Student: A tryptophan sits on a strand of the target, at a site that also takes in a neighboring helix. The protein is a putative pterin-4-alpha-carbinolamine dehydratase from Micrococcaceae, and the design is a 90-residue minibinder.

Target: MSPDEVLNTEELERNLQRLPGWSYEAGTLRTRVACASAQQAIDLFAEIAELAQQAEHHPDVDWRFDKLLIALTSHDVGGKITARDVALAQQISHAVLAAQADLG

Starting binder: MSEEAIRRIFERLGEKFRKKGFSAEIVEKDGILYLMIRPLGDEPPYDDDAIFVRVMKEFFTNDPEAIEALRYVHVRFRGGEYSVEFDINR

Backbone model:
Amino acid sequence: MSPDEVLNTEELERNLQRLPGWSYEAGTLRTRVACASAQQAIDLFAEIAELAQQAEHHPDVDWRFDKLLIALTSHDVGGKITARDVALAQQISHAVLAAQADLG
Amino acid sequence: MSEEAIRRIFERLGEKFRKKGFSAEIVEKDGILYLMIRPLGDEPPYDDDAIFVRVMKEFFTNDPEAIEALRYVHVRFRGGEYSVEFDINR
């Protein structure tokens, strides 16, 4: 119910089914984005930064050339997955697919 | 690409950020050279992330040596704190 509420195992599994290209590892949702160029990666990074600002929830992003590694967790609840992580992951997925970059 | 070349790029990039209201410091720790970038001021500007990425886009678009350096560095973005990192040892 609350966006800060930690997802239980069943909720996490259901949400992962709706997040193709994302995986769960050690309290973290992770994905990999492969872009066609460094320019596309920069542009997509900018879009992800705007999404994070609007959501007031920030992923860890590791950008190297034309690739982004993205990780989401809620540090304020002990490094667990909350509804905010899932919502931002969905928004990021939409941005990646709209840009025709490869997610996963 | 040499550590010296990366340091020169970090110096130029850091100056661009300092002009936009960020701190930017070069730090070496545990075999990694960092450009540590952080917004200045007591109140977070709501568009920090957008400013960060605009500086990055402008810098890397206009600097061929910096474009090449993208193959050797990691740009990390975490909750209003940013770094550019070069692994000196690998």

How does the binder meet that tryptophan?

Tutor: All structures and outcomes here come from computation, with nothing measured by experiment. Target W63 is contacted by binder M56, L70 and V75. The binder's third strand pairs with the target strand, V75 and F77 making backbone hydrogen bonds to target W63 and V61. Its second helix lies against target I42, F45 and A46. Each round is compared with the parent sequence, meaning the best design so far.

Student: What does R78V do, on the binder's third strand?

Tutor: It is predicted to be neutral, so the parent sequence stays. Valine rests against target D60 as arginine does. Binder G79 gains a backbone hydrogen bond to D60, while binder F77 loses touch with target A49.

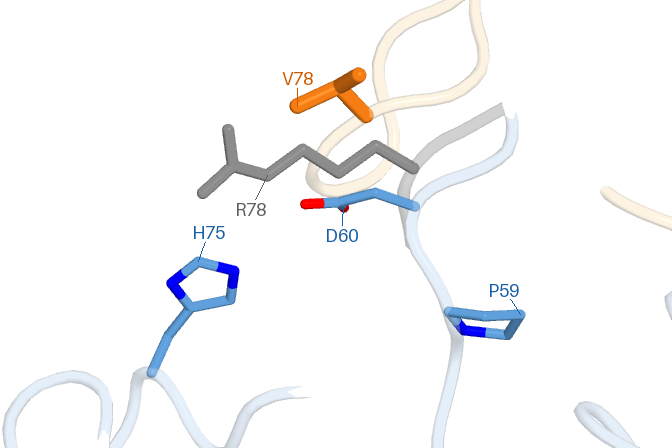
R78V is shown near target P59, D60 and H75, with the old side chain gray, the new one orange and target residues blue. Each close-up shows one of several predicted models, with close polar atoms joined by dashes; the text goes by what most predictions agree on, which may be fewer bonds.

Student: And R71Y, in the third helix?

Tutor: The calculation has no real preference, and arginine stays. Tyrosine keeps the contact with F65 in a target loop, and the backbone hydrogen bond to target R64 disappears at no evident cost.

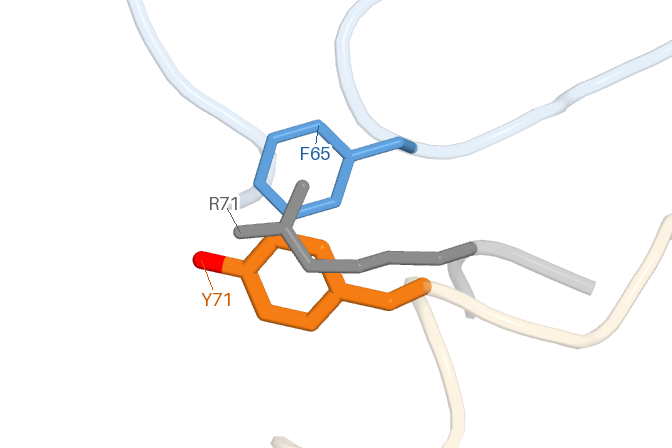
R71Y is shown beside target F65.

Student: What about a small residue there, R71S?

Tutor: That is predicted to be harmless, though no improvement. Serine also touches target F65 and lacks the bond to R64. Elsewhere, binder R54 gains a salt bridge with target E50. Size seems to matter little at position 71.

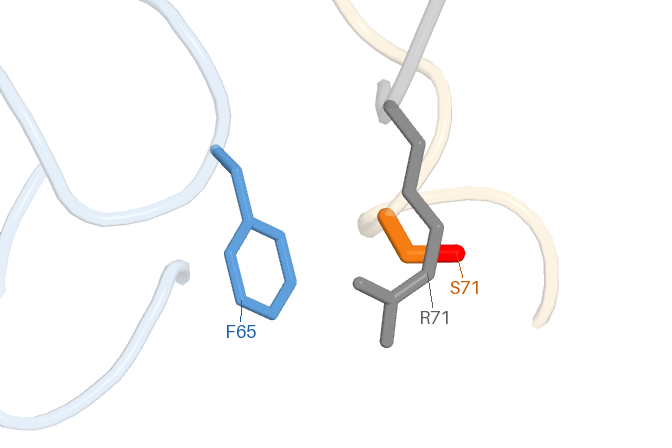
R71S is shown beside target F65.

Student: How does V53A fare, in the second helix?

Tutor: It is strongly favored by the calculation and enters the parent sequence. Valine contacts target A46, whereas alanine meets both F45 and A46. Binder F60 and L70 also come into contact with target I42. Valine branches close to the backbone, so a plausible reading is that trimming it lets the helices settle together. Alanine also generally suits a helix better.

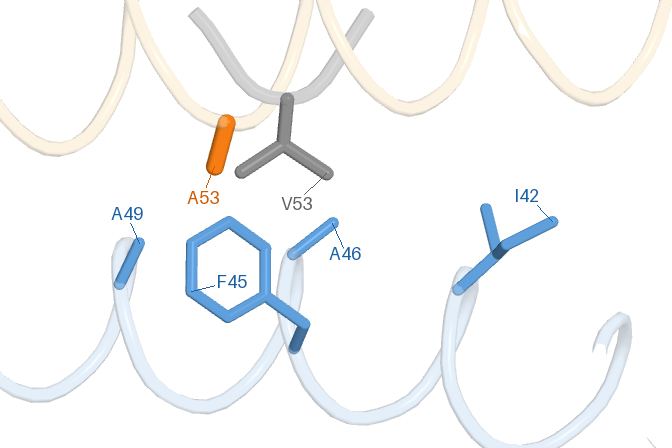
V53A is shown with target I42, F45, A46 and A49.

Student: One turn along that helix, what about K57Y?

Tutor: It comes out neutral and is not kept. Lysine lies across target I42 and A46 and forms a salt bridge with D43. Tyrosine touches the same residues without the charge pairing, so its ring may cover the surface well enough to compensate.

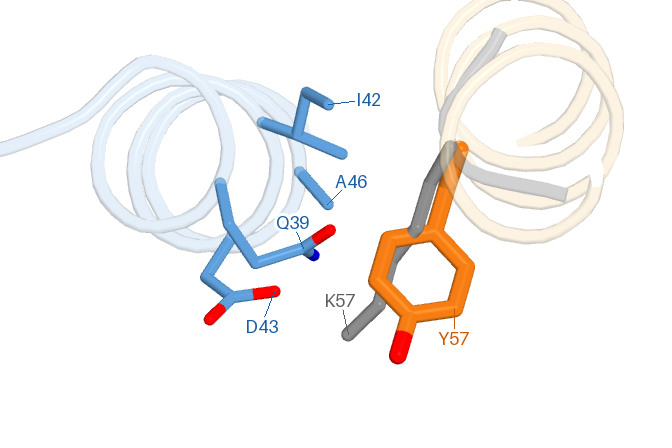
K57Y is shown with target Q39, I42, D43 and A46.

Student: And T61H, in the loop after that helix?

Tutor: This mutation is predicted to be harmful. Threonine sits against target Q39 and hydrogen bonds to it. Histidine touches Q39 and I42 but bonds to D43 instead, while binder L70 loses its I42 contact and a backbone hydrogen bond with target F65. The larger ring may displace the neighboring part of the binder, and threonine stays.

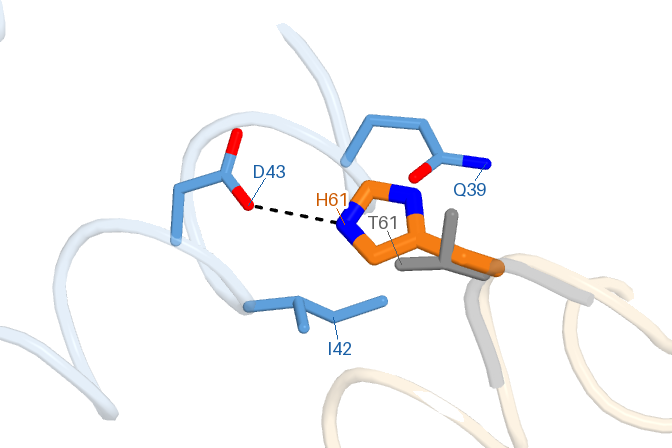
T61H is shown with target Q39, I42 and D43.

Student: Back on the strand, what does F77M do?

Tutor: It is predicted to be helpful and joins V53A in the parent sequence. Phenylalanine contacts target F45, A49, P59 and V61. Methionine keeps only F45 and V61, along with the backbone pairing. Next door, binder R78 gains a hydrogen bond to the backbone of target V61 and a salt bridge with D62, although binder L70 and R71 lose backbone bonds. A flexible hydrophobic chain may let this end of the strand sit more comfortably.

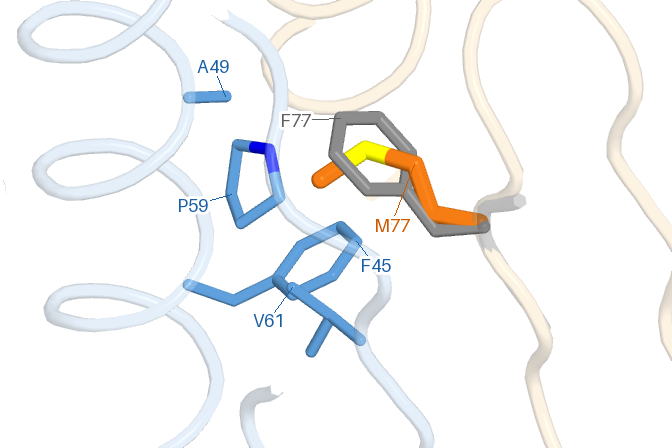
F77M is shown with target F45, A49, P59 and V61.

Student: What happens with K57I?

Tutor: It is strongly disfavored by the calculation, so lysine remains. Isoleucine touches target I42 and D43 but loses the salt bridge and the A46 contact. Binder F60 also parts from I42, and binder T61 and N62 lose contacts with target Q39. Charge alone is an unlikely explanation, since tyrosine is tolerated in the earlier parent sequence. Isoleucine's branching near the backbone may fit poorly between the helices.

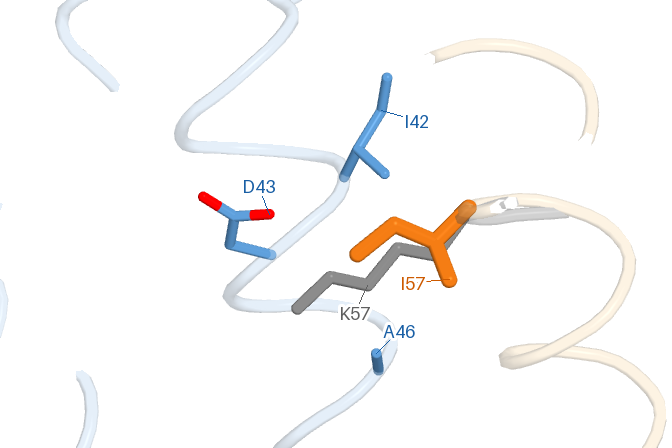
K57I is shown with target I42, D43 and A46.

Student: How about I67Q, in the third helix?

Tutor: The prediction is essentially unchanged, and isoleucine stays. It only grazes target A38, Q39, I42 and F65, while glutamine hydrogen bonds to Q39 and leans on I42. Binder N62 loses its own bond to Q39, so this may be an even exchange.

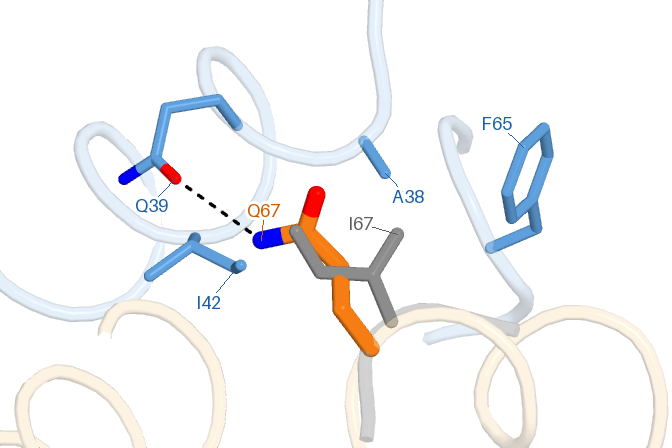
I67Q is shown with target A38, Q39, I42 and F65.

Student: And H74N, on the pairing strand?

Tutor: It is predicted to be harmless but is not carried forward. Histidine lies against target D62 and R64 and hydrogen bonds to R64, whereas the shorter asparagine hardly reaches them. Those side-chain contacts appear dispensable.

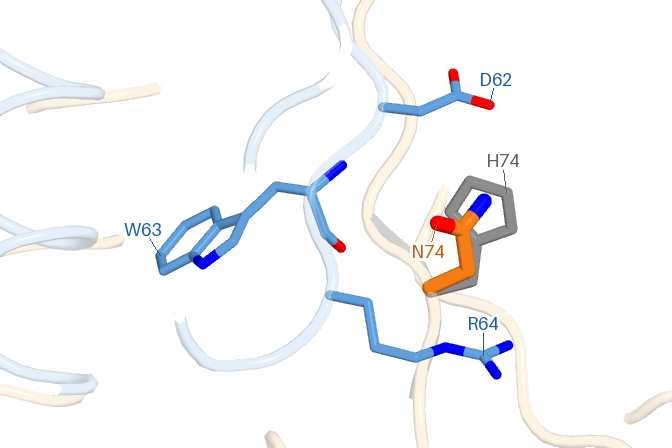
H74N is shown with target D62, W63 and R64.

Student: What does R54K do, in the second helix?

Tutor: The calculation rates it level with the parent sequence, which stays. Arginine forms a salt bridge with target E50, and lysine, despite the same charge, makes no lasting target contact. That bridge seems to contribute little.

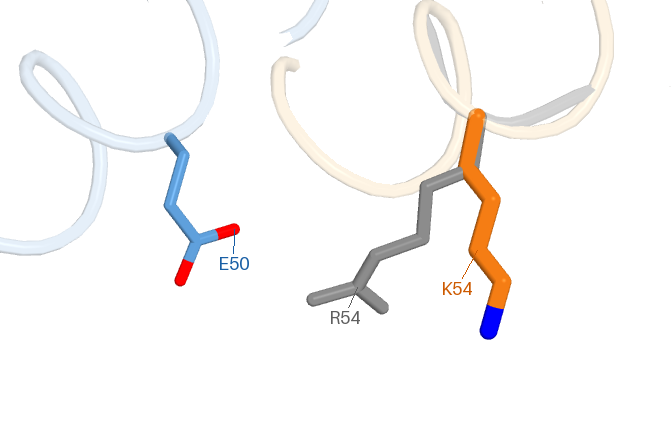
R54K is shown with target E50.

Student: And V73I, in the loop before the third strand?

Tutor: This round is neutral, and valine is retained. Either residue merely brushes target W63 and R64, so the extra carbon has little to engage.

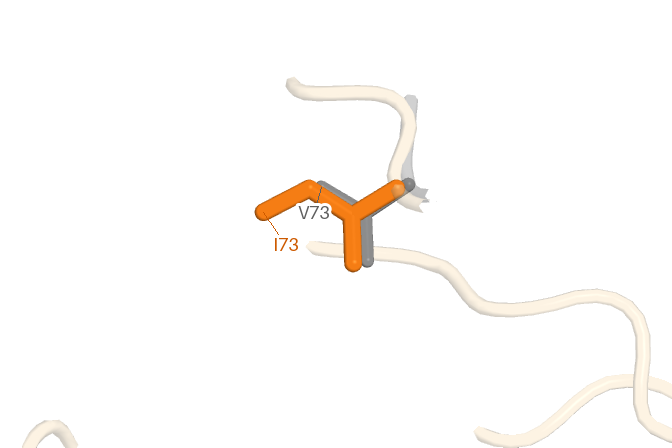
V73I is shown, with no target residue near enough to draw.

Student: What about N62H, in the loop after the second helix?

Tutor: It is predicted to be harmless, with no gain to keep. The backbone hydrogen bond from binder N62 to target Q39 goes, and histidine finds no stable contact. That bond also vanishes in several other neutral variants, which suggests it matters little.

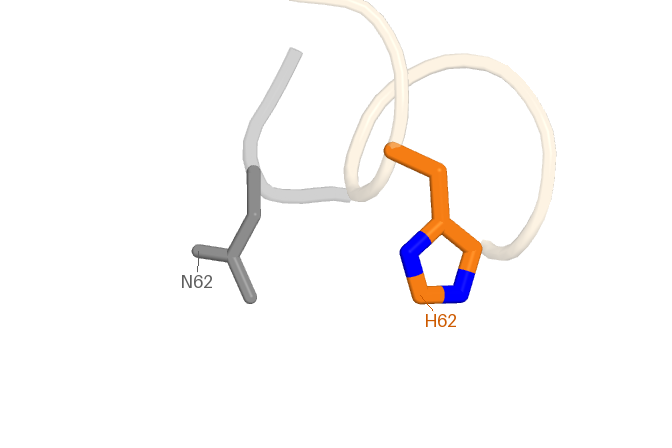
N62H is shown with the old binder laid onto the new pose and no target residue near enough to draw.

Student: How does R54P fare?

Tutor: It is disfavored by the calculation and dropped. Proline loses the bridge to target E50, but so does lysine, without penalty. The likelier cause is the backbone: proline lacks the amide hydrogen used in helical bonding and may distort the second helix. Binder R78 also loses its hydrogen bond to target V61.

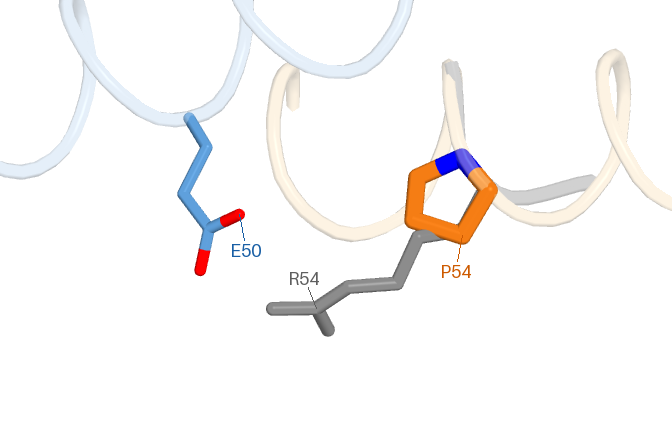
R54P is shown with target E50.

Student: And R54Y at the same position?

Tutor: That one is predicted to be neutral, so arginine stays. Tyrosine gives up the bridge to target E50 and has no persistent contact of its own. This supports the idea that proline's problem is helix geometry.

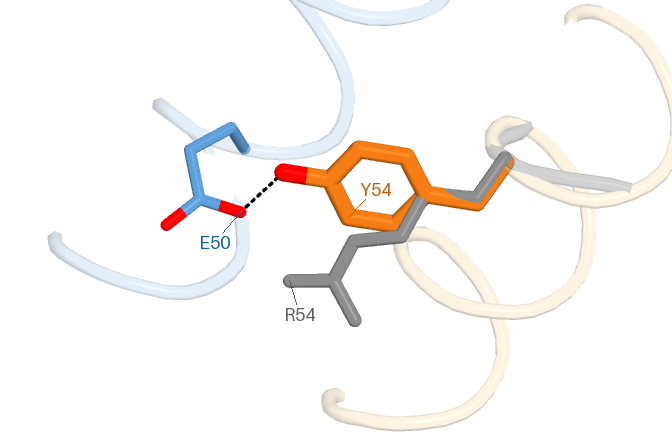
R54Y is shown with target E50.

Student: What does R71M do?

Tutor: The calculation finds little difference, and the parent sequence holds. Methionine rests on target F65 just as arginine does, and binder I67 picks up target I42. Every side chain tried at 71 keeps the F65 contact, whatever its chemistry.

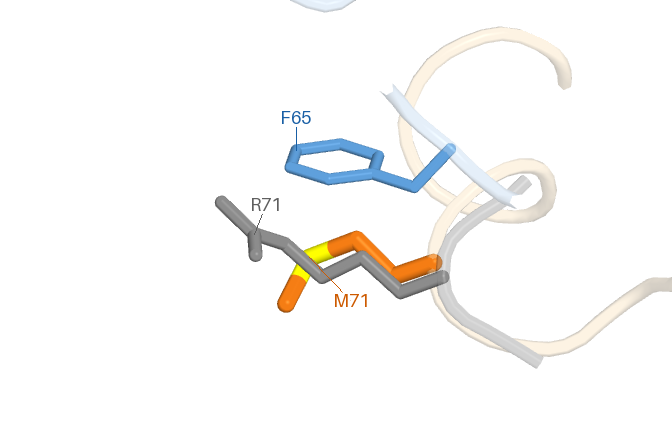
R71M is shown beside target F65.

Student: And A50M, early in the second helix?

Tutor: It is predicted to be harmless and is not adopted. Alanine touches target Q53, and methionine extends to E50 as well. Both are polar, so they may offer a hydrophobic chain little reward.

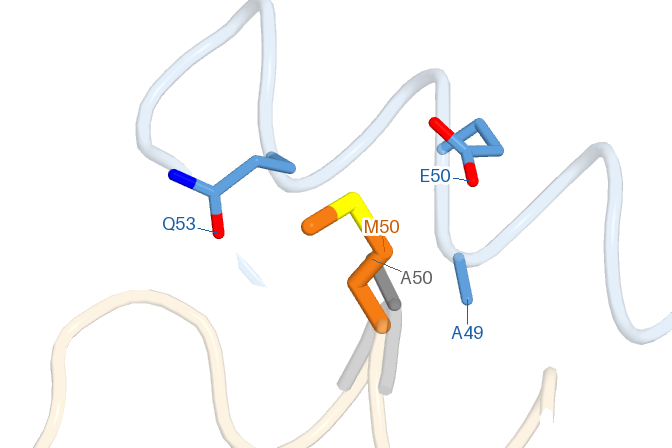
A50M is shown with target A49, E50 and Q53.

Student: What about M77Y, on the strand?

Tutor: It is predicted to be harmful, so methionine stays. Tyrosine preserves the backbone pairing with target V61, but its side chain leaves F45 and V61 for the loop residues H58 and P59. Binder R78 loses its salt bridge with target D62, and binder H74 its contact there. The rigid ring and polar hydroxyl probably suit this hydrophobic spot poorly.

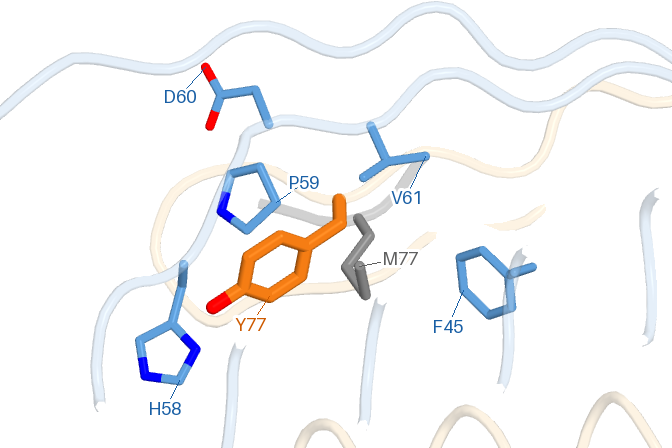
M77Y is shown with target F45, H58, P59, D60 and V61.

Student: Which design is best overall?

Tutor: The one carrying V53A and F77M. It is strongly favored over the start, and its interface is predicted with confidence.

Final binder: MSEEAIRRIFERLGEKFRKKGFSAEIVEKDGILYLMIRPLGDEPPYDDDAIFARVMKEFFTNDPEAIEALRYVHVRMRGGEYSVEFDINR

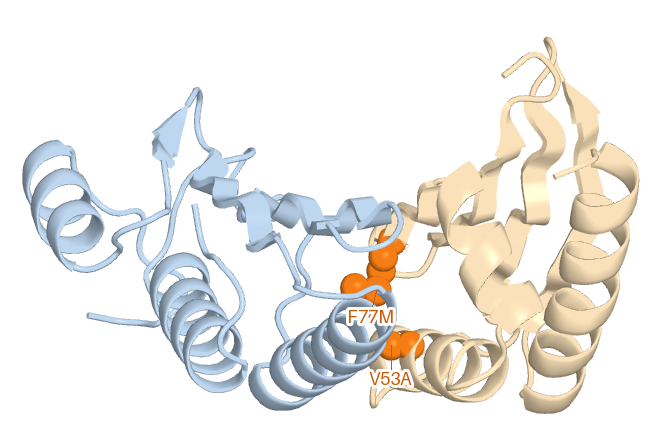
The final complex is shown with the target pale blue, the binder pale orange and the side chains that differ from the start as orange spheres.

Student: So what does this target want from a binder?

Tutor: The predictions favor a strand paired with target V61 and W63 through binder positions 77 and 75, beside hydrophobic cover for target I42, F45, A46 and W63. Binder F52, M56, F60, L70 and V75 supply much of that cover, and R76 and R78 pair with the target strand's acidic residues. Of these, only R78 is varied, and it tolerates valine in the starting design.

The clearest preferences are for a small residue at 53, facing target F45 and A46, and for flexible, hydrophobic methionine over an aromatic ring at 77. Position 57 does well with lysine or tyrosine spanning target I42, D43 and A46, and position 61 with compact threonine bonded to target Q39. Binder positions 50, 54, 62, 67, 71, 73 and 74 accept substitutions without predicted gain. The predictions argue against the branched valine at 53 and isoleucine at 57, histidine at 61, tyrosine at 77, and proline within the helix at 54.